# An antibody Fv against a 2Fe-2S protein: interface review

A loop lysine, modelled within reach of three antibody carboxylates, was the most distinctive residue of this site. It belonged to a 2Fe-2S iron-sulfur cluster-binding protein from Anthocerotibacteraceae. All structures and binding outcomes here were predictions, with no measurements behind them.

Target sequence: MNQGFQSYRVNFTKSRRQVTVEEWFTLNLAARKAGLEIPTDCCHGVCGTCEVWTKQQGLVRACITLVSEDVEVQF

Starting Fv: VH: QVQLQESGAEVMKPGASVKISCKATGYSSSSYIIEWMKQRPGGGLEYIGEILPGFGNTYYNEKFKGKATFTADTSSNTAYMQLSSLTSEDSAVYYCARYFPVLQYWGQGTTLTVSS VL: DIELTQSPATLSVTPGDSVSLSCRASQSVEGLLHWYQQKSHEPPRLLIKYASRLQSGIPSRFSGSGSGTDFTLSINSVETEDFGMYFCGQDDDDGITFGGGTKLEIK

In silico complex, binder last:
Amino acid sequence: MNQGFQSYRVNFTKSRRQVTVEEWFTLNLAARKAGLEIPTDCCHGVCGTCEVWTKQQGLVRACITLVSEDVEVQF
Amino acid sequence: QVQLQESGAEVMKPGASVKISCKATGYSSSSYIIEWMKQRPGGGLEYIGEILPGFGNTYYNEKFKGKATFTADTSSNTAYMQLSSLTSEDSAVYYCARYFPVLQYWGQGTTLTVSS
Amino acid sequence: DIELTQSPATLSVTPGDSVSLSCRASQSVEGLLHWYQQKSHEPPRLLIKYASRLQSGIPSRFSGSGSGTDFTLSINSVETEDFGMYFCGQDDDDGITFGGGTKLEIK
């Protein structure tokens, strides 16, 4: 099996910060790597507190959304 | 509970400077953008700009460049806006708000009156 | 720069009426349009986020619709506490823009 992971750029457009993360990252983990914190209440993706807007997918829940492409997040 | 507490009302003379504070409680302010807005009596809201306290990044609406200056003290969870060279056009209520893609949390407002 | 134009400037209604407030953007803001209520001497209160998502704690008589450039806030059966100012707002890379507001007043 392929043991390498694809990496993607996550651009936080409001804060003007950018990180490169592996494809298994959620958006909220990518934010933490960028020194940001997207609020989460439940950490299970059911509460909607972690909703953010992305250029690619519109409104998503950052705590359960995996990075699968370069993405621009309004955060 | 997230709360933003602004400093009290100010009465200033033309040409002076004033510094308005916005103290955050209920969260760590270093990771969240603080937005600043102006509202004149009977008028709509104007965006002044923003600061990301943990990194010191600022952005100013072009209309307010040279008028407003943002700073922050992360150890006290407090953001500041300084307004310089005051005129009567600066008389307004000034709000801070926390950005969390939307503006859910607002300070109570600081009324500034500039009169001779 | 994006402009948000709200209409009408004033709505005079009787409690129990249903109303719609309009916000038009000068260029597409996609779904990034939010609605606020403001009563005298208070800060704005978030009602609707992302055009149509009701904020927690806001009565279900409020709803939002639209995308791109044309947006509507609807209040089904206006109550006396609903009178006040309503603003639309949007946020993009160039900052935040607010509409001029619609005053909802008792007839």

HC and LC mark the antibody's heavy and light chains, and residues without a chain label are the target's. Numbering is sequential along each chain, not by an antibody scheme.

At the start, that lysine, K14, formed salt bridges with HC E35, HC E50 and LC D91. The site also offered basic R16 and R17, acidic E37, and the rings of P39, W53 and F75. Each design was built on, and compared with, the best so far, called the reference.

## The E37 loop, K14 and W53

The first design was HC S31T + LC G31E. The serine had rested on L36, and the glycine had grazed W53. The pair was predicted to boost binding and became the reference. HC T31 only skimmed G35 through E37, but LC E31 hydrogen-bonded to W53 and LC E30 settled against it, suggesting that the gain came from engaging the tryptophan.

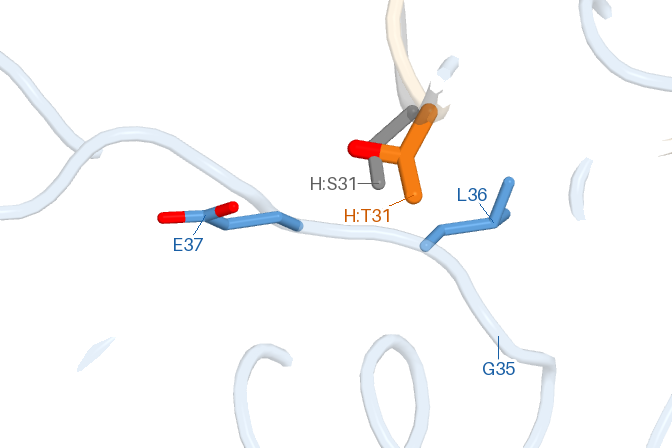
HC S31T is shown near G35, L36 and E37, with the old side chain gray, the new one orange and target residues blue. The close-ups each come from a single predicted structure, whose polar contacts are dashed; only those that persist from model to model count as bonds in the text.

In HC T31S + HC N57D + LC E30D + LC S52N, the threonine had skimmed the E37 loop, the asparagine had brushed S15, the glutamate had lain against W53, and the serine had lacked a steady partner. Predicted binding was essentially unchanged, so the reference stayed. HC D57 gained a salt bridge to R17, whose benefit may have been small or offset by the other swaps.

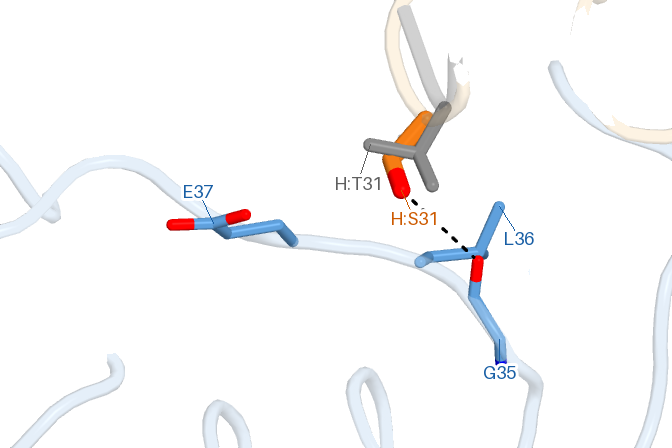
HC T31S is shown beside G35, L36 and E37.

HC I33G + LC D92P + LC I96M replaced an isoleucine seated against K14 and S15, along with light contacts to Q74 and K14 respectively. It was predicted to diminish binding. The LC P92 backbone hydrogen-bonded to K14, but HC G33 lost touch with the target and the HC E35 salt bridge disappeared. Removing a side chain beside the lysine plausibly loosened its pocket.

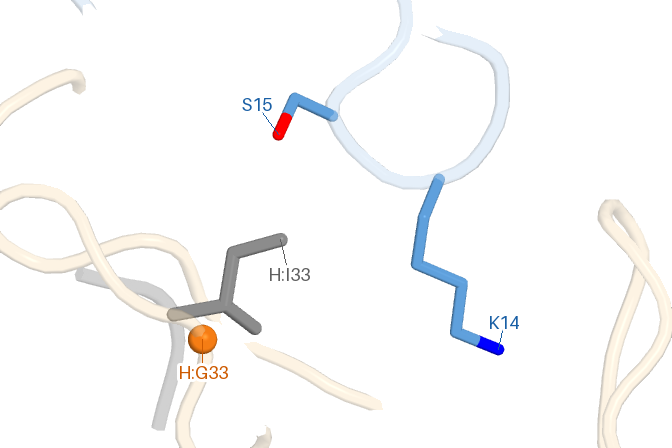
HC I33G is shown with K14 and S15.

Next came HC L52Q + HC N57Y + LC E31D + LC Y50V. Both HC residues had brushed S15, the leucine also R17 and L36, while LC E31 had hydrogen-bonded to W53 and LC Y50 had covered W53 and L59. The design was predicted to diminish binding sharply. No reliable bound arrangement emerged, leaving no contacts to interpret, though shortening two partners of W53 was a possible cause.

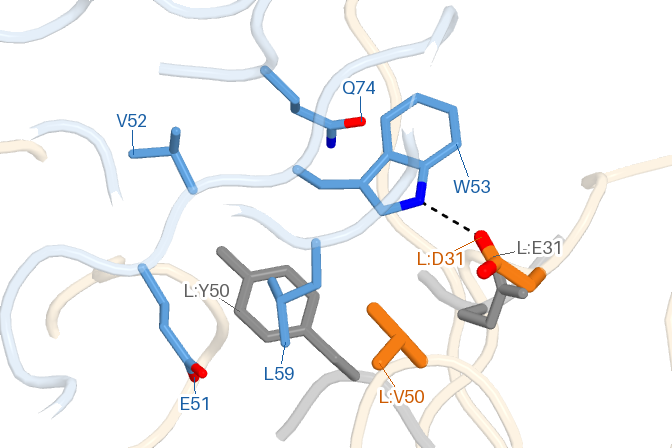
LC Y50V + LC E31D is shown with E51, V52, W53, L59 and Q74.

## G35, R17 and the F75 surface

HC G54R + HC Y99F changed a glycine without lasting contacts and a tyrosine that had touched K14 and F75 and hydrogen-bonded to the Q74 backbone. Predicted binding held level, and the swaps were not kept. HC R54 bonded to the G35 backbone, while HC F99 preserved the ring contacts without the bond to Q74, perhaps an even trade.

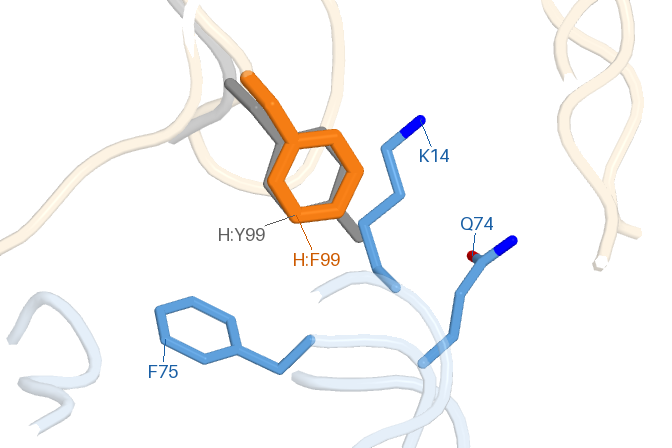
HC Y99F is shown among K14, Q74 and F75.

HC Y32F + HC F55T + HC Y59H + HC Y99L altered four aromatics. In order, they had grazed E37 and P39, covered R17 and G35, leaned on R16, and engaged K14, Q74 and F75. The set was predicted to diminish binding. HC F32 sat more firmly on its partners and HC H59 hydrogen-bonded to R16, but HC T55 hardly reached R17 and HC L99 kept only K14. The lost ring surfaces probably outweighed the gains.

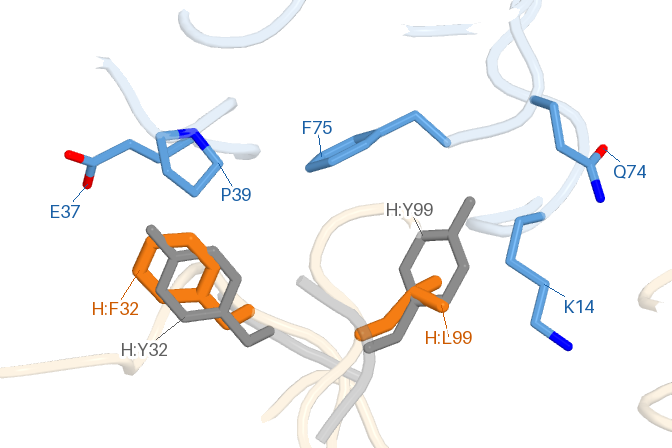
HC Y99L + HC Y32F is shown with K14, E37, P39, Q74 and F75.

HC S29R + HC G54R + HC N57D + HC Y99F changed a serine that had grazed E37 and revisited the unengaged glycine, the asparagine near S15 and the tyrosine at K14, Q74 and F75. This combination was predicted to boost binding and became the reference. HC R54 bonded to the G35 backbone and HC D57 paired with R17, while HC F99 retained F75. HC R29 remained marginal, but HC S30 met P39, and HC T31 gained F75 and a backbone-to-backbone bond with E37. Three swaps had already appeared in neutral designs, so their combination or the reseated first HC loop may have mattered.

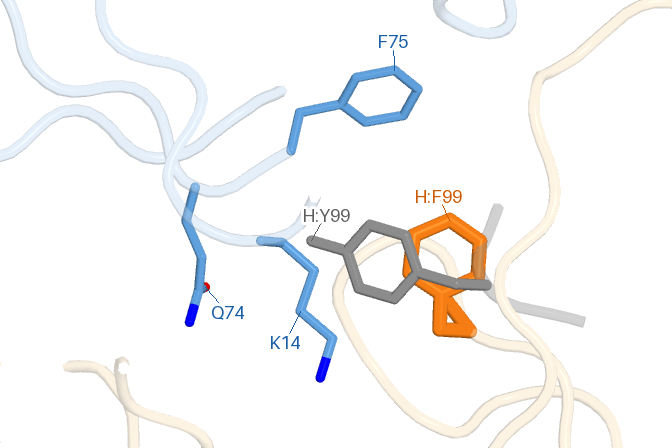
HC Y99F is shown against K14, Q74 and F75.

Before HC S30R + HC F55D + HC Y59L + HC P101H, the serine had touched P39, the phenylalanine R17, G35 and L36, the tyrosine R16, and the proline, faintly, Q74. The swaps were predicted to diminish binding greatly. HC D55 formed a salt bridge with R17, but the other three made only glancing contacts, and HC T31 lost its new interactions. One added charge pair apparently could not replace so much close packing.

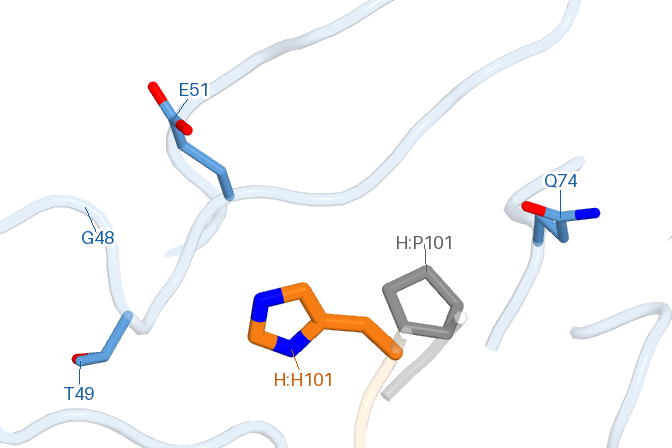
HC P101H is shown near G48, T49, E51 and Q74.

## P39 and the flanking loops

HC F100D + LC L32F + LC Y50F replaced residues lying respectively against P39, against W53 and Q74, and against W53 and L59. It was predicted to diminish binding severely. Both LC phenylalanines kept those partners, whereas HC D100 scarcely reached P39. Placing a carboxylate by this nonpolar surface seemed the likeliest cost, although the LC swaps could have contributed.

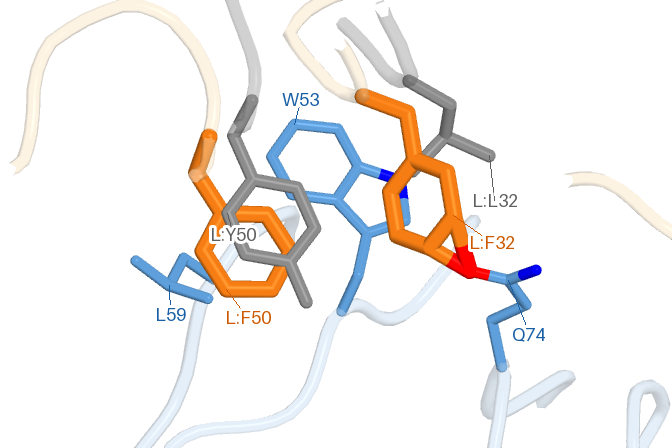
LC Y50F + LC L32F is shown with W53, L59 and Q74.

HC R29Y + HC P101L exchanged residues in only faint contact with E37 and Q74 respectively. The pair was predicted to diminish binding. HC L101 reached E51 and V52, but HC Y29 found no stable partner, and HC S30 and HC T31 lost their holds on P39, E37 and F75. The new packing may have come at the expense of the first HC loop's fit.

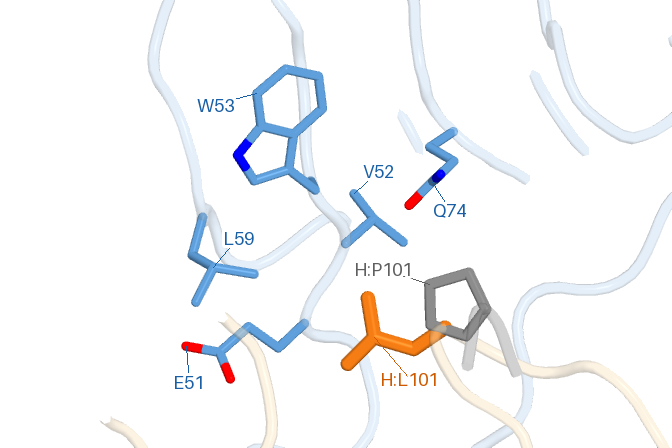
HC P101L is shown with E51, V52, W53, L59 and Q74.

In HC R29S + HC S30T + LC E30D, the arginine had grazed E37, the serine had met P39, and the glutamate had touched W53 while pairing with K55. The design was predicted to boost binding and was carried forward. The restored HC S29 hydrogen-bonded to E37, which also gained a salt bridge from HC R54. HC T30 disengaged, but HC Y32 took up P39 and HC F100 reached V52. Since LC D30 kept the same partners, the HC rearrangement was the likelier explanation.

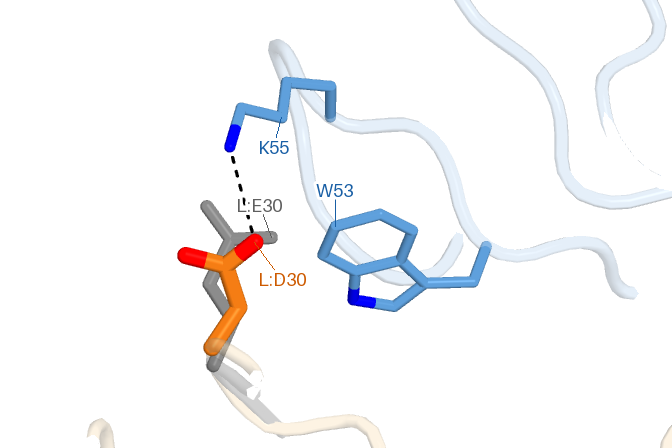
LC E30D is shown beside W53 and K55.

HC Y32F + HC I33N + HC Y59L changed side chains resting on P39, K14 and R16 respectively. Together they were predicted to diminish binding. HC F32 added F75 and HC N33 stayed against K14, but HC L59 nearly lost R16. The HC R54 salt bridge also broke and HC F100 left V52 and F75, so the cost was probably spread across the interface.

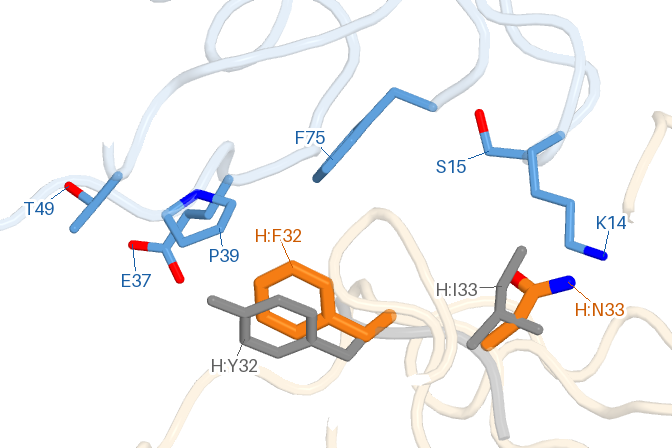
HC Y32F + HC I33N is shown with K14, S15, E37, P39 and F75.

HC R54A + HC F55L replaced the arginine linked to E37 and the G35 backbone, and the ring covering R17 and G35. This design was predicted to diminish binding. The alanine made no lasting contact, the leucine held only R17, and HC S29 lost its bond to E37. The smaller side chains seemingly left that target loop less well anchored.

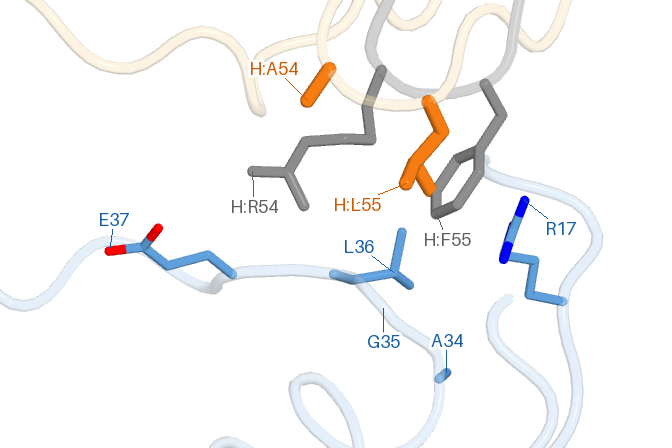
HC F55L + HC R54A is shown near R17, G35, L36 and E37.

For HC F100H + LC D93Q, the phenylalanine had spanned P39, V52 and F75, and the aspartate's backbone had bonded to R16. The swaps were predicted to diminish binding. LC Q93 preserved the backbone bond, but HC H100 retained only P39, suggesting that a smaller, polar ring suited the hydrophobic patch poorly.

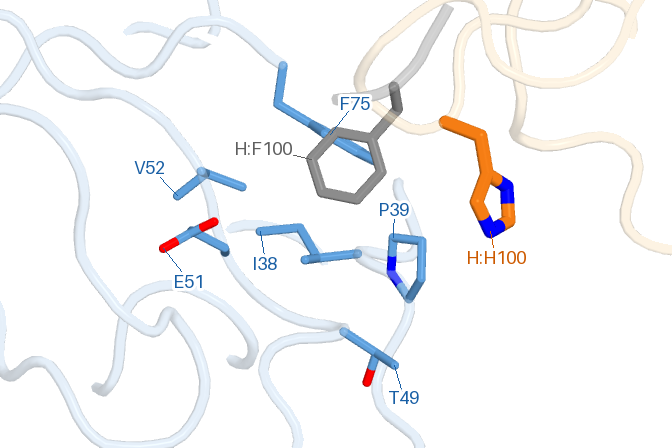
HC F100H is shown among P39, E51, V52 and F75.

HC L52F + HC F100M + LC D30E changed the same phenylalanine, a leucine against S15, and the aspartate at W53 and K55. It was predicted to diminish binding. HC F52 added L36 and LC E30 kept both partners, but HC M100 held only P39. As with histidine, HC T31 and HC R54 lost bonds to E37. Hydrophobicity without the phenyl ring's shape may have been insufficient.

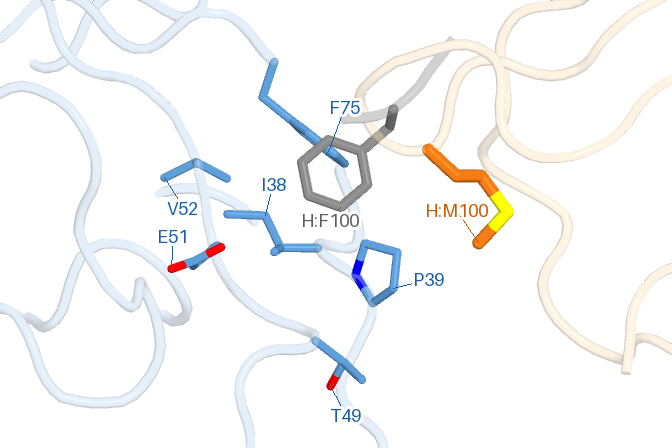
HC F100M is shown among P39, E51, V52 and F75.

## Around K14 and R16

In HC S28T + HC I33M + LC G95D, only the isoleucine had made steady contact, with K14. The design was predicted to boost binding and became the reference. HC M33 stayed against K14, and the other two remained unengaged. Elsewhere LC D94 paired with R16 and LC D91 gained a hydrogen bond to Q74, while some LC contacts with W53 and K14 lapsed. The benefit looked indirect, perhaps a shift of the third LC loop, and could not be assigned to one swap.

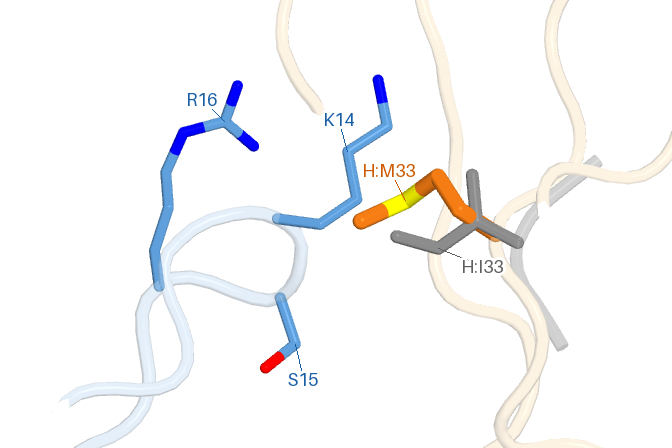
HC I33M is shown beside K14, S15 and R16.

HC Y59V + HC F99Y replaced the tyrosine lying along R16 and the phenylalanine against K14 and Q74. The pair was predicted to diminish binding. Both positions kept their partners, and HC Y99 added a hydrogen bond to Q74, so the contacts did not explain the result. Valine may simply have covered less of the arginine.

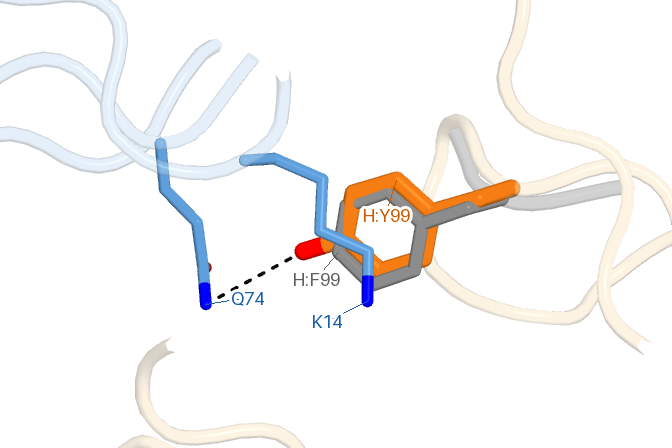
HC F99Y is shown with K14 and Q74.

## The whole interface

The best design was the reference established by HC S28T + HC I33M + LC G95D. It also carried HC S30T + HC S31T + HC G54R + HC N57D + HC Y99F + LC E30D + LC G31E. Together, these swaps were predicted to boost binding greatly over the start.

Final Fv: VH: QVQLQESGAEVMKPGASVKISCKATGYTSTTYMIEWMKQRPGGGLEYIGEILPRFGDTYYNEKFKGKATFTADTSSNTAYMQLSSLTSEDSAVYYCARFFPVLQYWGQGTTLTVSS VL: DIELTQSPATLSVTPGDSVSLSCRASQSVDELLHWYQQKSHEPPRLLIKYASRLQSGIPSRFSGSGSGTDFTLSINSVETEDFGMYFCGQDDDDDITFGGGTKLEIK

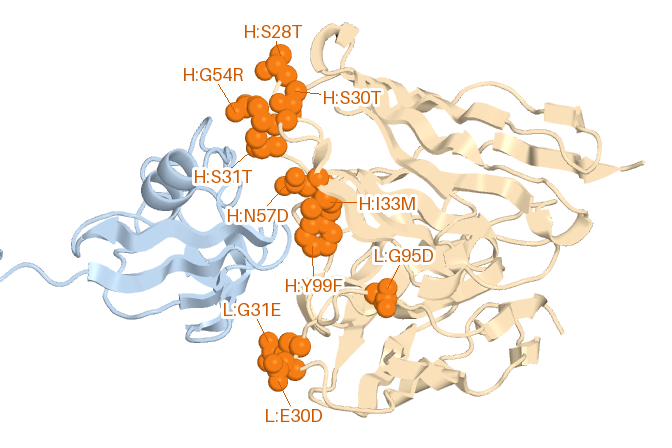
The final complex is shown with the target pale blue, the binder pale orange and side chains that differ from the start as orange spheres.

The predictions favored acidic partners for the target's basic residues: HC E35 and HC E50 at K14, HC E50 and LC D94 at R16, HC D57 at R17, and LC D30 at K55. They also favored a substantial nonpolar side chain, such as HC M33, beside K14. The E37 loop was best served by hydrogen bonds from HC S29 and HC T31 and the positive charge of HC R54.

Aromatic rings carried much of the remaining modelled interface: HC F100 across P39, V52 and F75, HC Y32 on P39 and F75, HC F55 and HC Y59 along the two arginines, HC F99 by K14, and LC Y50 on W53, supported by LC E31 and LC L32.

Because swaps always came in groups, the cautions rest on recurring patterns. Every design that replaced HC F55, HC Y59, HC F100, HC P101 or LC Y50, or put glycine or asparagine at HC position 33, was predicted to diminish binding. Overall, the predictions favored keeping those rings and the nonpolar cover on K14 while adding complementary polar contacts around them.